# Substitutions in a nanobody designed against DsrE

The target is the sulfur reduction protein DsrE from Acholeplasmataceae.

Target sequence: MKVLFHIDEISKWSLLSANIKNILKENPSLSVSVVANAEAVDLFATQISLEKNVTYFVCNNALTSRKIDKTKLVSNIEITPSGVYKILLLQEEGYKYIKP

Starting nanobody, numbered sequentially along the chain: QVQLQESGGGLVQAGGSLRLSCAASGSTDGINYMGWYRQAPGKEREFVAGIFSDGLIVYADSVKGRFTISRDNDTVYLQMNSLKPEDTAVYYCAAYAIDLDNPDESYDYWGQGTQVTVSS

Predicted complex (target, then binder):
């Protein structure tokens, strides 16, 4: 079973982290992905801690428009050209969409 | 429930400084994020700076190096230096809280806003 979390507000970071921990506690074999776009991409140029075994996609269009220095991004993320399009592609792959 | 009260807005010349305060009162134990947002006339509300309960701090790129967010208990401050006319907006304090009795539930709280006007 596959789940996709969408974050586009900075304030939801702690809720997102809690939701991921809770759903993996219910089912540890879930495939979990996160797509960040809009203002939430700023988080990935800070000292945040990523959840283990979760794939984080960060929207390049948002990084560029917000002028974020990509050399300051945390490790273990994937930059995707368009966050919205990545959400579409993941749903085509059978991911269930959740926005906290 | 949480109440937020902003203060410290006003009129200032370009290059000047202001310090905003946001005091949270009520059931504040569940607050895990407090932040500043601003809205200029005819524009969408935009993020300015935020601070999480674990000490993580995030800034909008447009204010990095000029604004500093800090926290003392349930009061959050925004020190705004080198102000520009583009910083003119109503500044809102927001808090994000988890329901301690039902942790899957969360609530957003907003202040009434404080006007910041930067004249050229």
């Amino acid at each position: 079973m596959k789940v996709l979390f969408h974050i586009d507000e900075i304030s939801k970071w702690s809720l997102l982290s809690a939701n991921i921990k809770n759903i993996l506690k219910e089912n540890p074999s879930l495939s979990v992905s996160v797509v960040a776009n809009a203002e939430a991409v700023d988080l990935f140029a800070t000292q945040i801690s990523l959840e283990k075994n979760v794939t984080y996609f960060v929207c390049n269009n948002a990084l560029t428009s917000r002028k974020i220095d990509k050399t300051k991004l945390v490790s273990n993320i994937e930059i995707t050209p368009s966050g919205v399009y990545k959400i579409l592609l993941l749903q085509e792959e059978g991911y269930k969409y959740i926005k906290p | 429930q949480v109440q937020l009260q902003e203060s410290g807005g006003g009129l200032v010349q370009a290059g000047g400084s202001l310090r905003l305060s946001c005091a949270a009162s009520g059931s504040t134990d569940g607050i895990n994020y407090m932040g500043w947002y601003r809205q200029a006339p005819g524009k969408e509300r935009e993020f300015v700076a935020g601070i999480f309960s674990d000490g993580l701090i995030v800034y909008a790129d447009s204010v990095k190096g000029r604004f500093t967010i800090s926290r003392d208990n349930d009061t959050v401050y925004l020190q705004m230096n080198s102000l520009k006319p583009e910083d003119t907006a109503v500044y809102y304090c927001a808090a994000y809280a988890i329901d301690l009795d039902n942790p899957d539930e969360s609530y957003d709280y907003w202040g009434q806003g404080t006007q910041v006007t930067v004249s050229s």

All structures and binding outcomes here come from computational prediction, and none has been checked by experiment.

## CDR1 beside target S11

Step 1 makes the substitution Y33→E in the starting nanobody, where the tyrosine rests against target S11. The change is predicted to weaken binding greatly. The complex can no longer be modelled with confidence, so the glutamate's contacts are unknown. A flexible, charged side chain is probably a poor stand-in for a broad aromatic ring here.

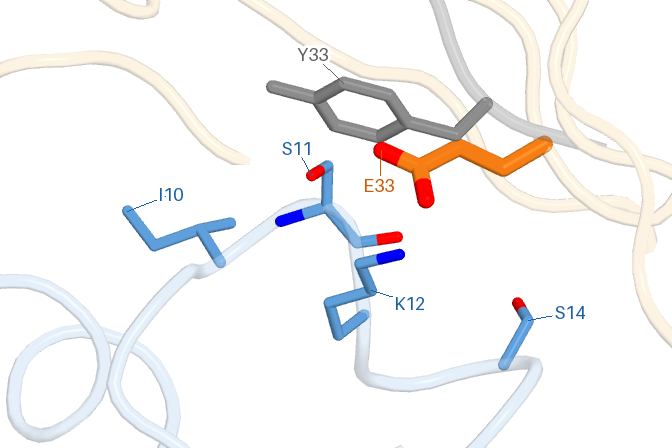
Y33→E near target I10, S11, K12 and S14, with the old side chain in gray, the new one in orange and target residues in blue. Only one of the repeated predictions is pictured each time, with dashes for its possible hydrogen bonds; the text counts only contacts that most of the models share.

Step 2 returns to the same tyrosine and its contact with target S11, this time with Y33→T. This variant is also a far poorer predicted binder, with no reliable placement on the target. Since threonine is neutral, added charge cannot explain both results, and the likelier common cause is loss of the ring. Y33 stays.

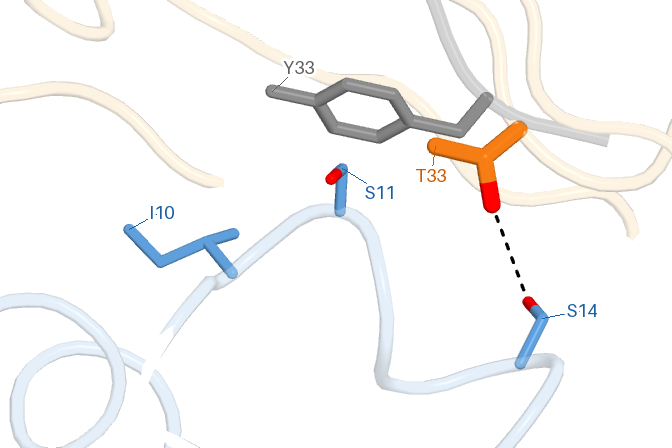
Y33→T with target I10, S11 and S14.

## CDR3 near target N22

Step 3 introduces D104→P in CDR3, where the aspartate only grazes target N22. The substitution is predicted to strengthen binding, and this design becomes the current lead. The proline lightly contacts target L15, N19 and N22. Elsewhere, binder N32 gains a hydrogen bond to target S14, binder I98 settles against S14, and binder D61 meets target K67. Proline removes a charge and restricts the backbone, so it may hold the loop in a shape that seats the wider interface better.

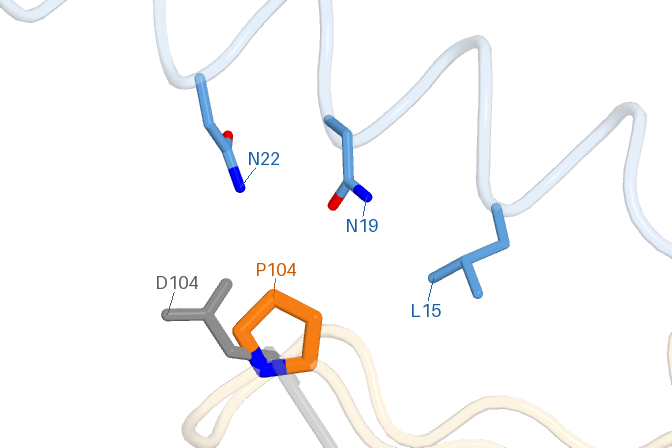
D104→P with target L15, N19 and N22.

## CDR2 at the hydrophobic patch

Step 4 tests F52→Y in CDR2. The phenylalanine lies against a hydrophobic patch formed by target I10, W13 and L43. Predicted binding is much weaker than for the current lead, and the binder's position becomes uncertain. Tyrosine adds only a hydroxyl, which suggests that the patch lacks either room or a hydrogen-bonding partner for it.

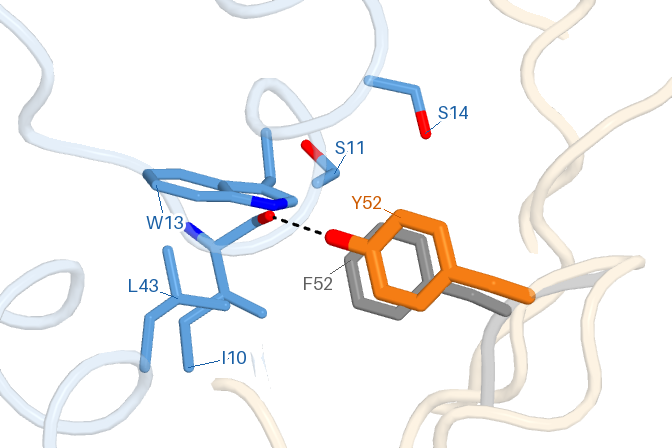
F52→Y with target I10, S11, W13, S14 and L43.

## CDR3 along the target helix

In step 5, S106→E replaces a serine that brushes target K12 and L15. The result is a far poorer predicted binder than the current lead. The glutamate does form a salt bridge with K12 and lies against L15. However, the hydrogen bond from binder N32 to target S14 disappears, as do the contacts of binder V58 with target D42 and binder D61 with target K67. Accommodating the longer side chain may shift the binder, costing more than the new ion pair returns.

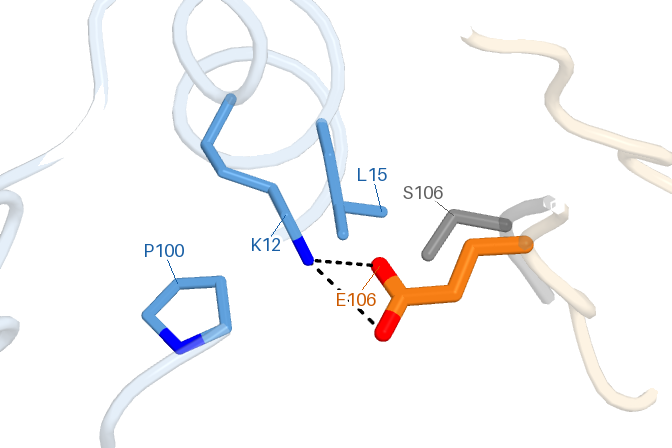
S106→E with target K12, L15 and P100.

Step 6 makes L100→I at a binder residue in marginal contact with target A18. Predicted binding is essentially unchanged, and the current lead keeps its leucine. Isoleucine makes the same faint contact, so the position seems too peripheral for side-chain branching to matter.

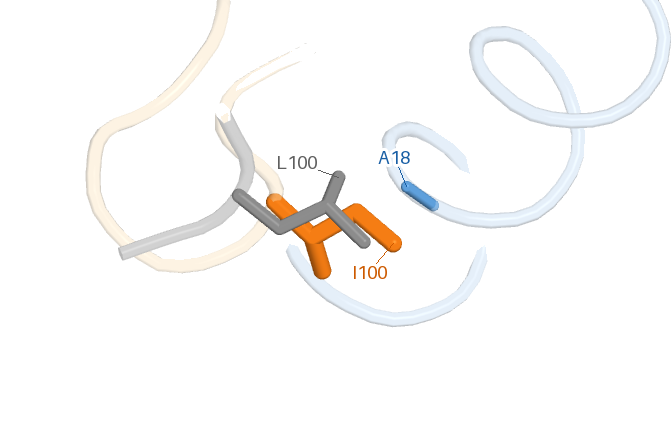
L100→I with target A18.

## CDR2 positions 52 and 56

Step 7 applies F52→V to the ring that covers target I10, W13 and L43. This is predicted to weaken binding severely, and no dependable model of the complex emerges. Valine is nonpolar but much shorter, so it probably cannot reach across the patch.

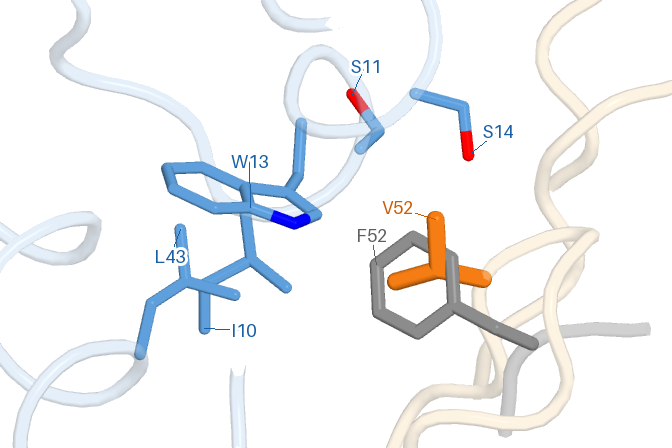
F52→V with target I10, S11, W13, S14 and L43.

Step 8 makes L56→Y, where the leucine sits against I48 in a target loop. The variant is a much poorer predicted binder, and its docking is unresolved. The larger, rigid ring may crowd the loop, although there are no trustworthy contacts to confirm this.

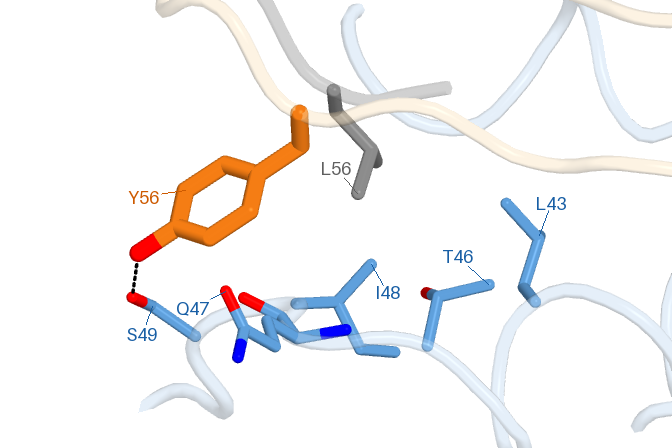
L56→Y with target L43, T46, Q47, I48 and S49.

Step 9 puts a small polar amide in place of the ring contacting target I10, W13 and L43, through F52→N. Predicted binding falls far below that of the current lead, with no well-defined arrangement of the two proteins. Together with the tyrosine and valine results, this suggests that the site needs both the size and the nonpolar character of phenylalanine.

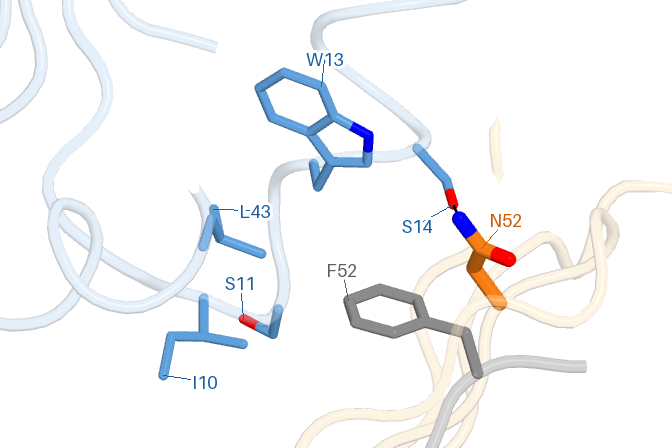
F52→N with target I10, S11, W13, S14 and L43.

Step 10 revisits the leucine beside target I48 with L56→F. This too is predicted to weaken binding sharply and leaves the binding mode uncertain. Phenylalanine has no hydroxyl, so aromatic bulk or shape is the more plausible problem in both variants. The current lead retains F52 and L56.

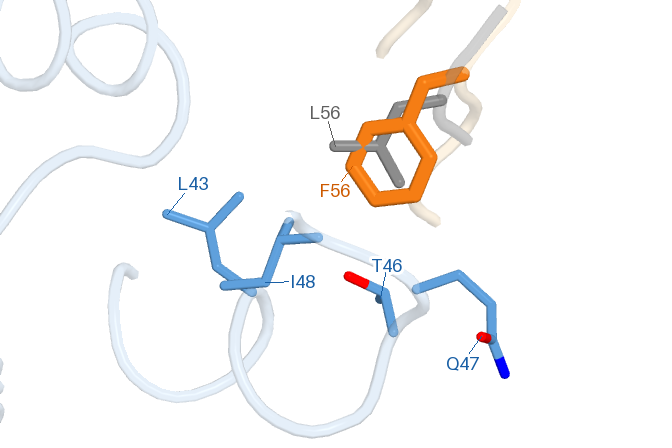
L56→F with target L43, T46, Q47 and I48.

## CDR1 beside target S14

Step 11 makes N32→D in CDR1, at the asparagine that hydrogen-bonds to target S14. The variant is a better predicted binder and becomes the current lead, now carrying D32 and P104. Aspartate keeps the bond to S14, so no new contact accounts for the gain. Its carboxylate may accept a hydrogen bond from the serine more strongly than the similarly sized amide does.

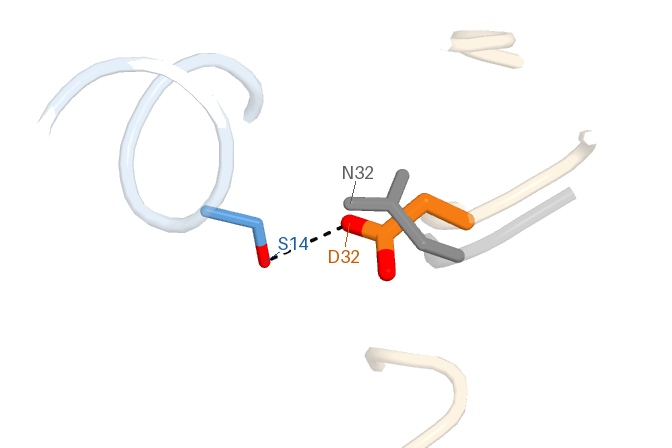
N32→D with target S14.

## The middle of CDR3

Step 12 lengthens an acidic side chain with D101→E, at a binder position with no persistent target contact. Predicted binding stays about the same, and the substitution is not kept. Glutamate also fails to engage the target, so an extra methylene with the same charge probably changes little.

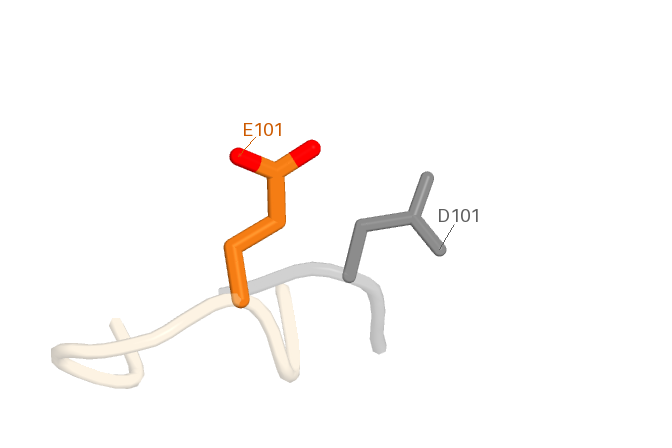
D101→E, with no target residue close enough to draw.

Step 13 tests N102→D next door, where the asparagine likewise has no stable partner on the target. The variant is neither a better nor a poorer predicted binder, and N102 remains. The aspartate finds no partner either, which may explain why the swap made at position 32 has no clear effect here.

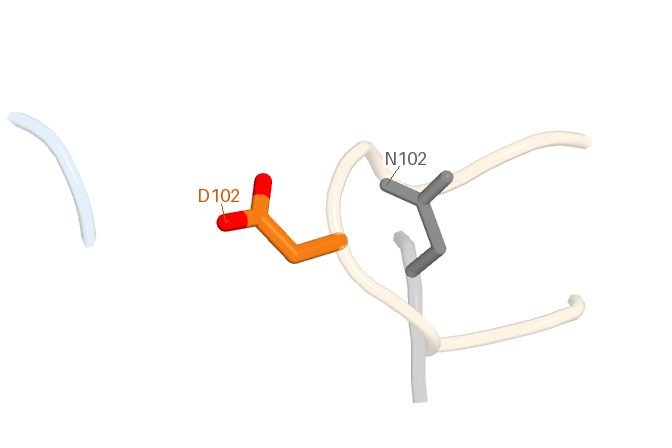
N102→D, with no target residue near enough to show.

Step 14 makes P103→N, replacing a binder proline that has no lasting contact with DsrE. There is no appreciable change in predicted binding, and the current lead stands. The asparagine also stays clear of the target, and the loop apparently tolerates more backbone freedom at this position.

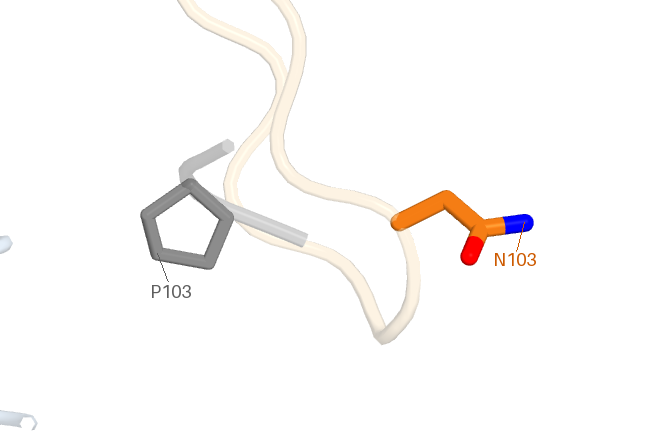
P103→N, with the old binder laid onto the new pose and no target residue within drawing range.

## Side chains facing target residues 10 to 15

Step 15 introduces I98→Q in CDR3, where the isoleucine lies against target S14 and L15. The substitution is predicted to weaken binding. Glutamine keeps only a glancing contact with L15, and the hydrogen bond between binder D32 and target S14 is lost. Binder V58 and D61 also part from target D42 and K67, respectively. The branched, nonpolar isoleucine probably braces the binder against the helix in a way that a flexible amide does not.

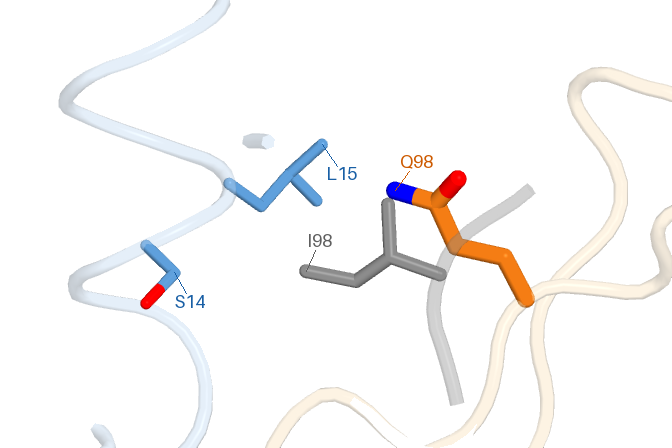
I98→Q with target S14 and L15.

Step 16 repeats F52→V, now in the current lead containing D32, where the ring contacts target I10, S11, W13 and L43. Once again the variant is a far poorer predicted binder. This time the valine can be placed, but it only skims target S14 and misses the hydrophobic patch. That supports the inference that it is too small for the site.

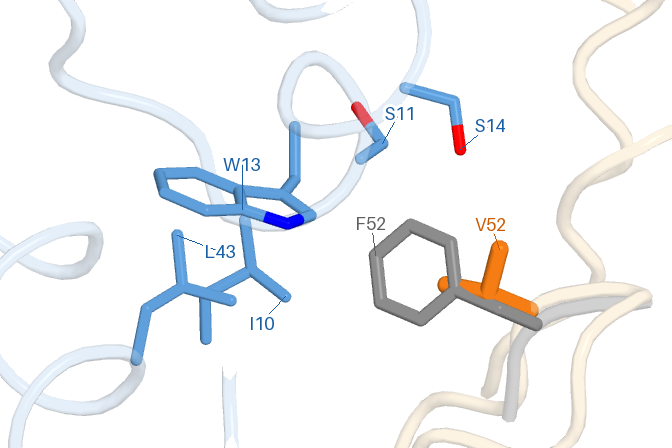
F52→V in the D32 background, with target I10, S11, W13, S14 and L43.

Step 17 makes Y96→V in CDR3, where the tyrosine presses against target S11, K12 and L15. The change is predicted to strengthen binding and is carried forward. Valine retains only the contact with K12, but binder N102 gains a hydrogen bond to target N22, and binder P104 now fits against target A18 and N19. Removing the bulky ring may let the rest of CDR3 settle closer to the helix.

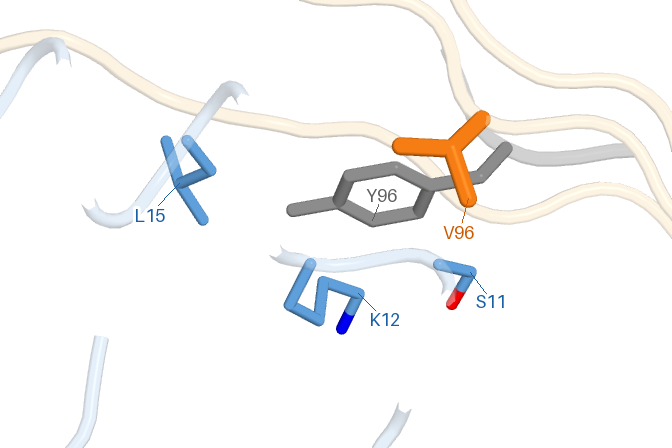
Y96→V with target S11, K12 and L15.

## The resulting complex

The best design combines N32→D, Y96→V and D104→P. It is a far better predicted binder than the starting nanobody, and its interface is modelled with confidence.

Final nanobody: QVQLQESGGGLVQAGGSLRLSCAASGSTDGIDYMGWYRQAPGKEREFVAGIFSDGLIVYADSVKGRFTISRDNDTVYLQMNSLKPEDTAVYYCAAVAIDLDNPPESYDYWGQGTQVTVSS

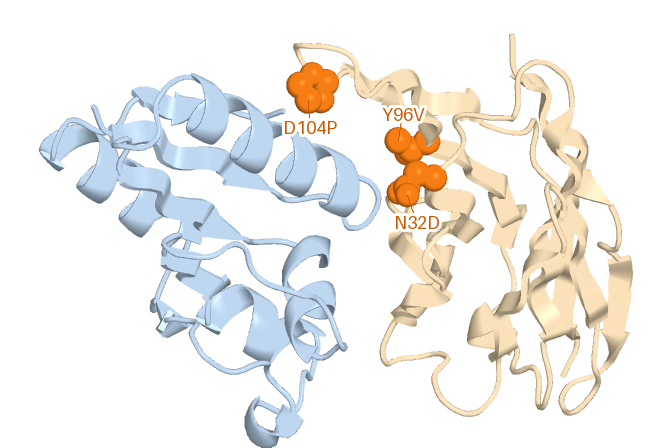
The whole final complex, with the target in pale blue, the binder in pale orange and the side chains that differ from the start as orange spheres.

## What DsrE wants from a binder

The predictions favor a closely fitted nonpolar core, with binder F52 over target I10, W13 and L43, and binder L56 against target I48. Binder Y33 at target S11 appears to need its ring, while a small hydrogen-bond acceptor, preferably aspartate, suits position 32 opposite target S14. Binder F47 and V58 also cover target I10, although neither is varied here.

In CDR3, the predictions favor a compact valine at 96, nonpolar isoleucine at 98, proline at 104 against target A18, N19 and N22, and serine over glutamate at 106. Binder D108, also untested, forms a salt bridge with target K12 but sits near the like charge of target E9. Positions 100 to 103 tolerate the substitutions tried, but those all precede Y96→V. In the final model, binder N102 hydrogen-bonds to target N22 and E26, so it may no longer be free to vary.

The predictions argue against smaller or more polar residues at 52, aromatic rings at 56, removal of the ring at 33 and a polar amide at 98. They also disfavor gaining a local salt bridge at the expense of contacts across the rest of the interface.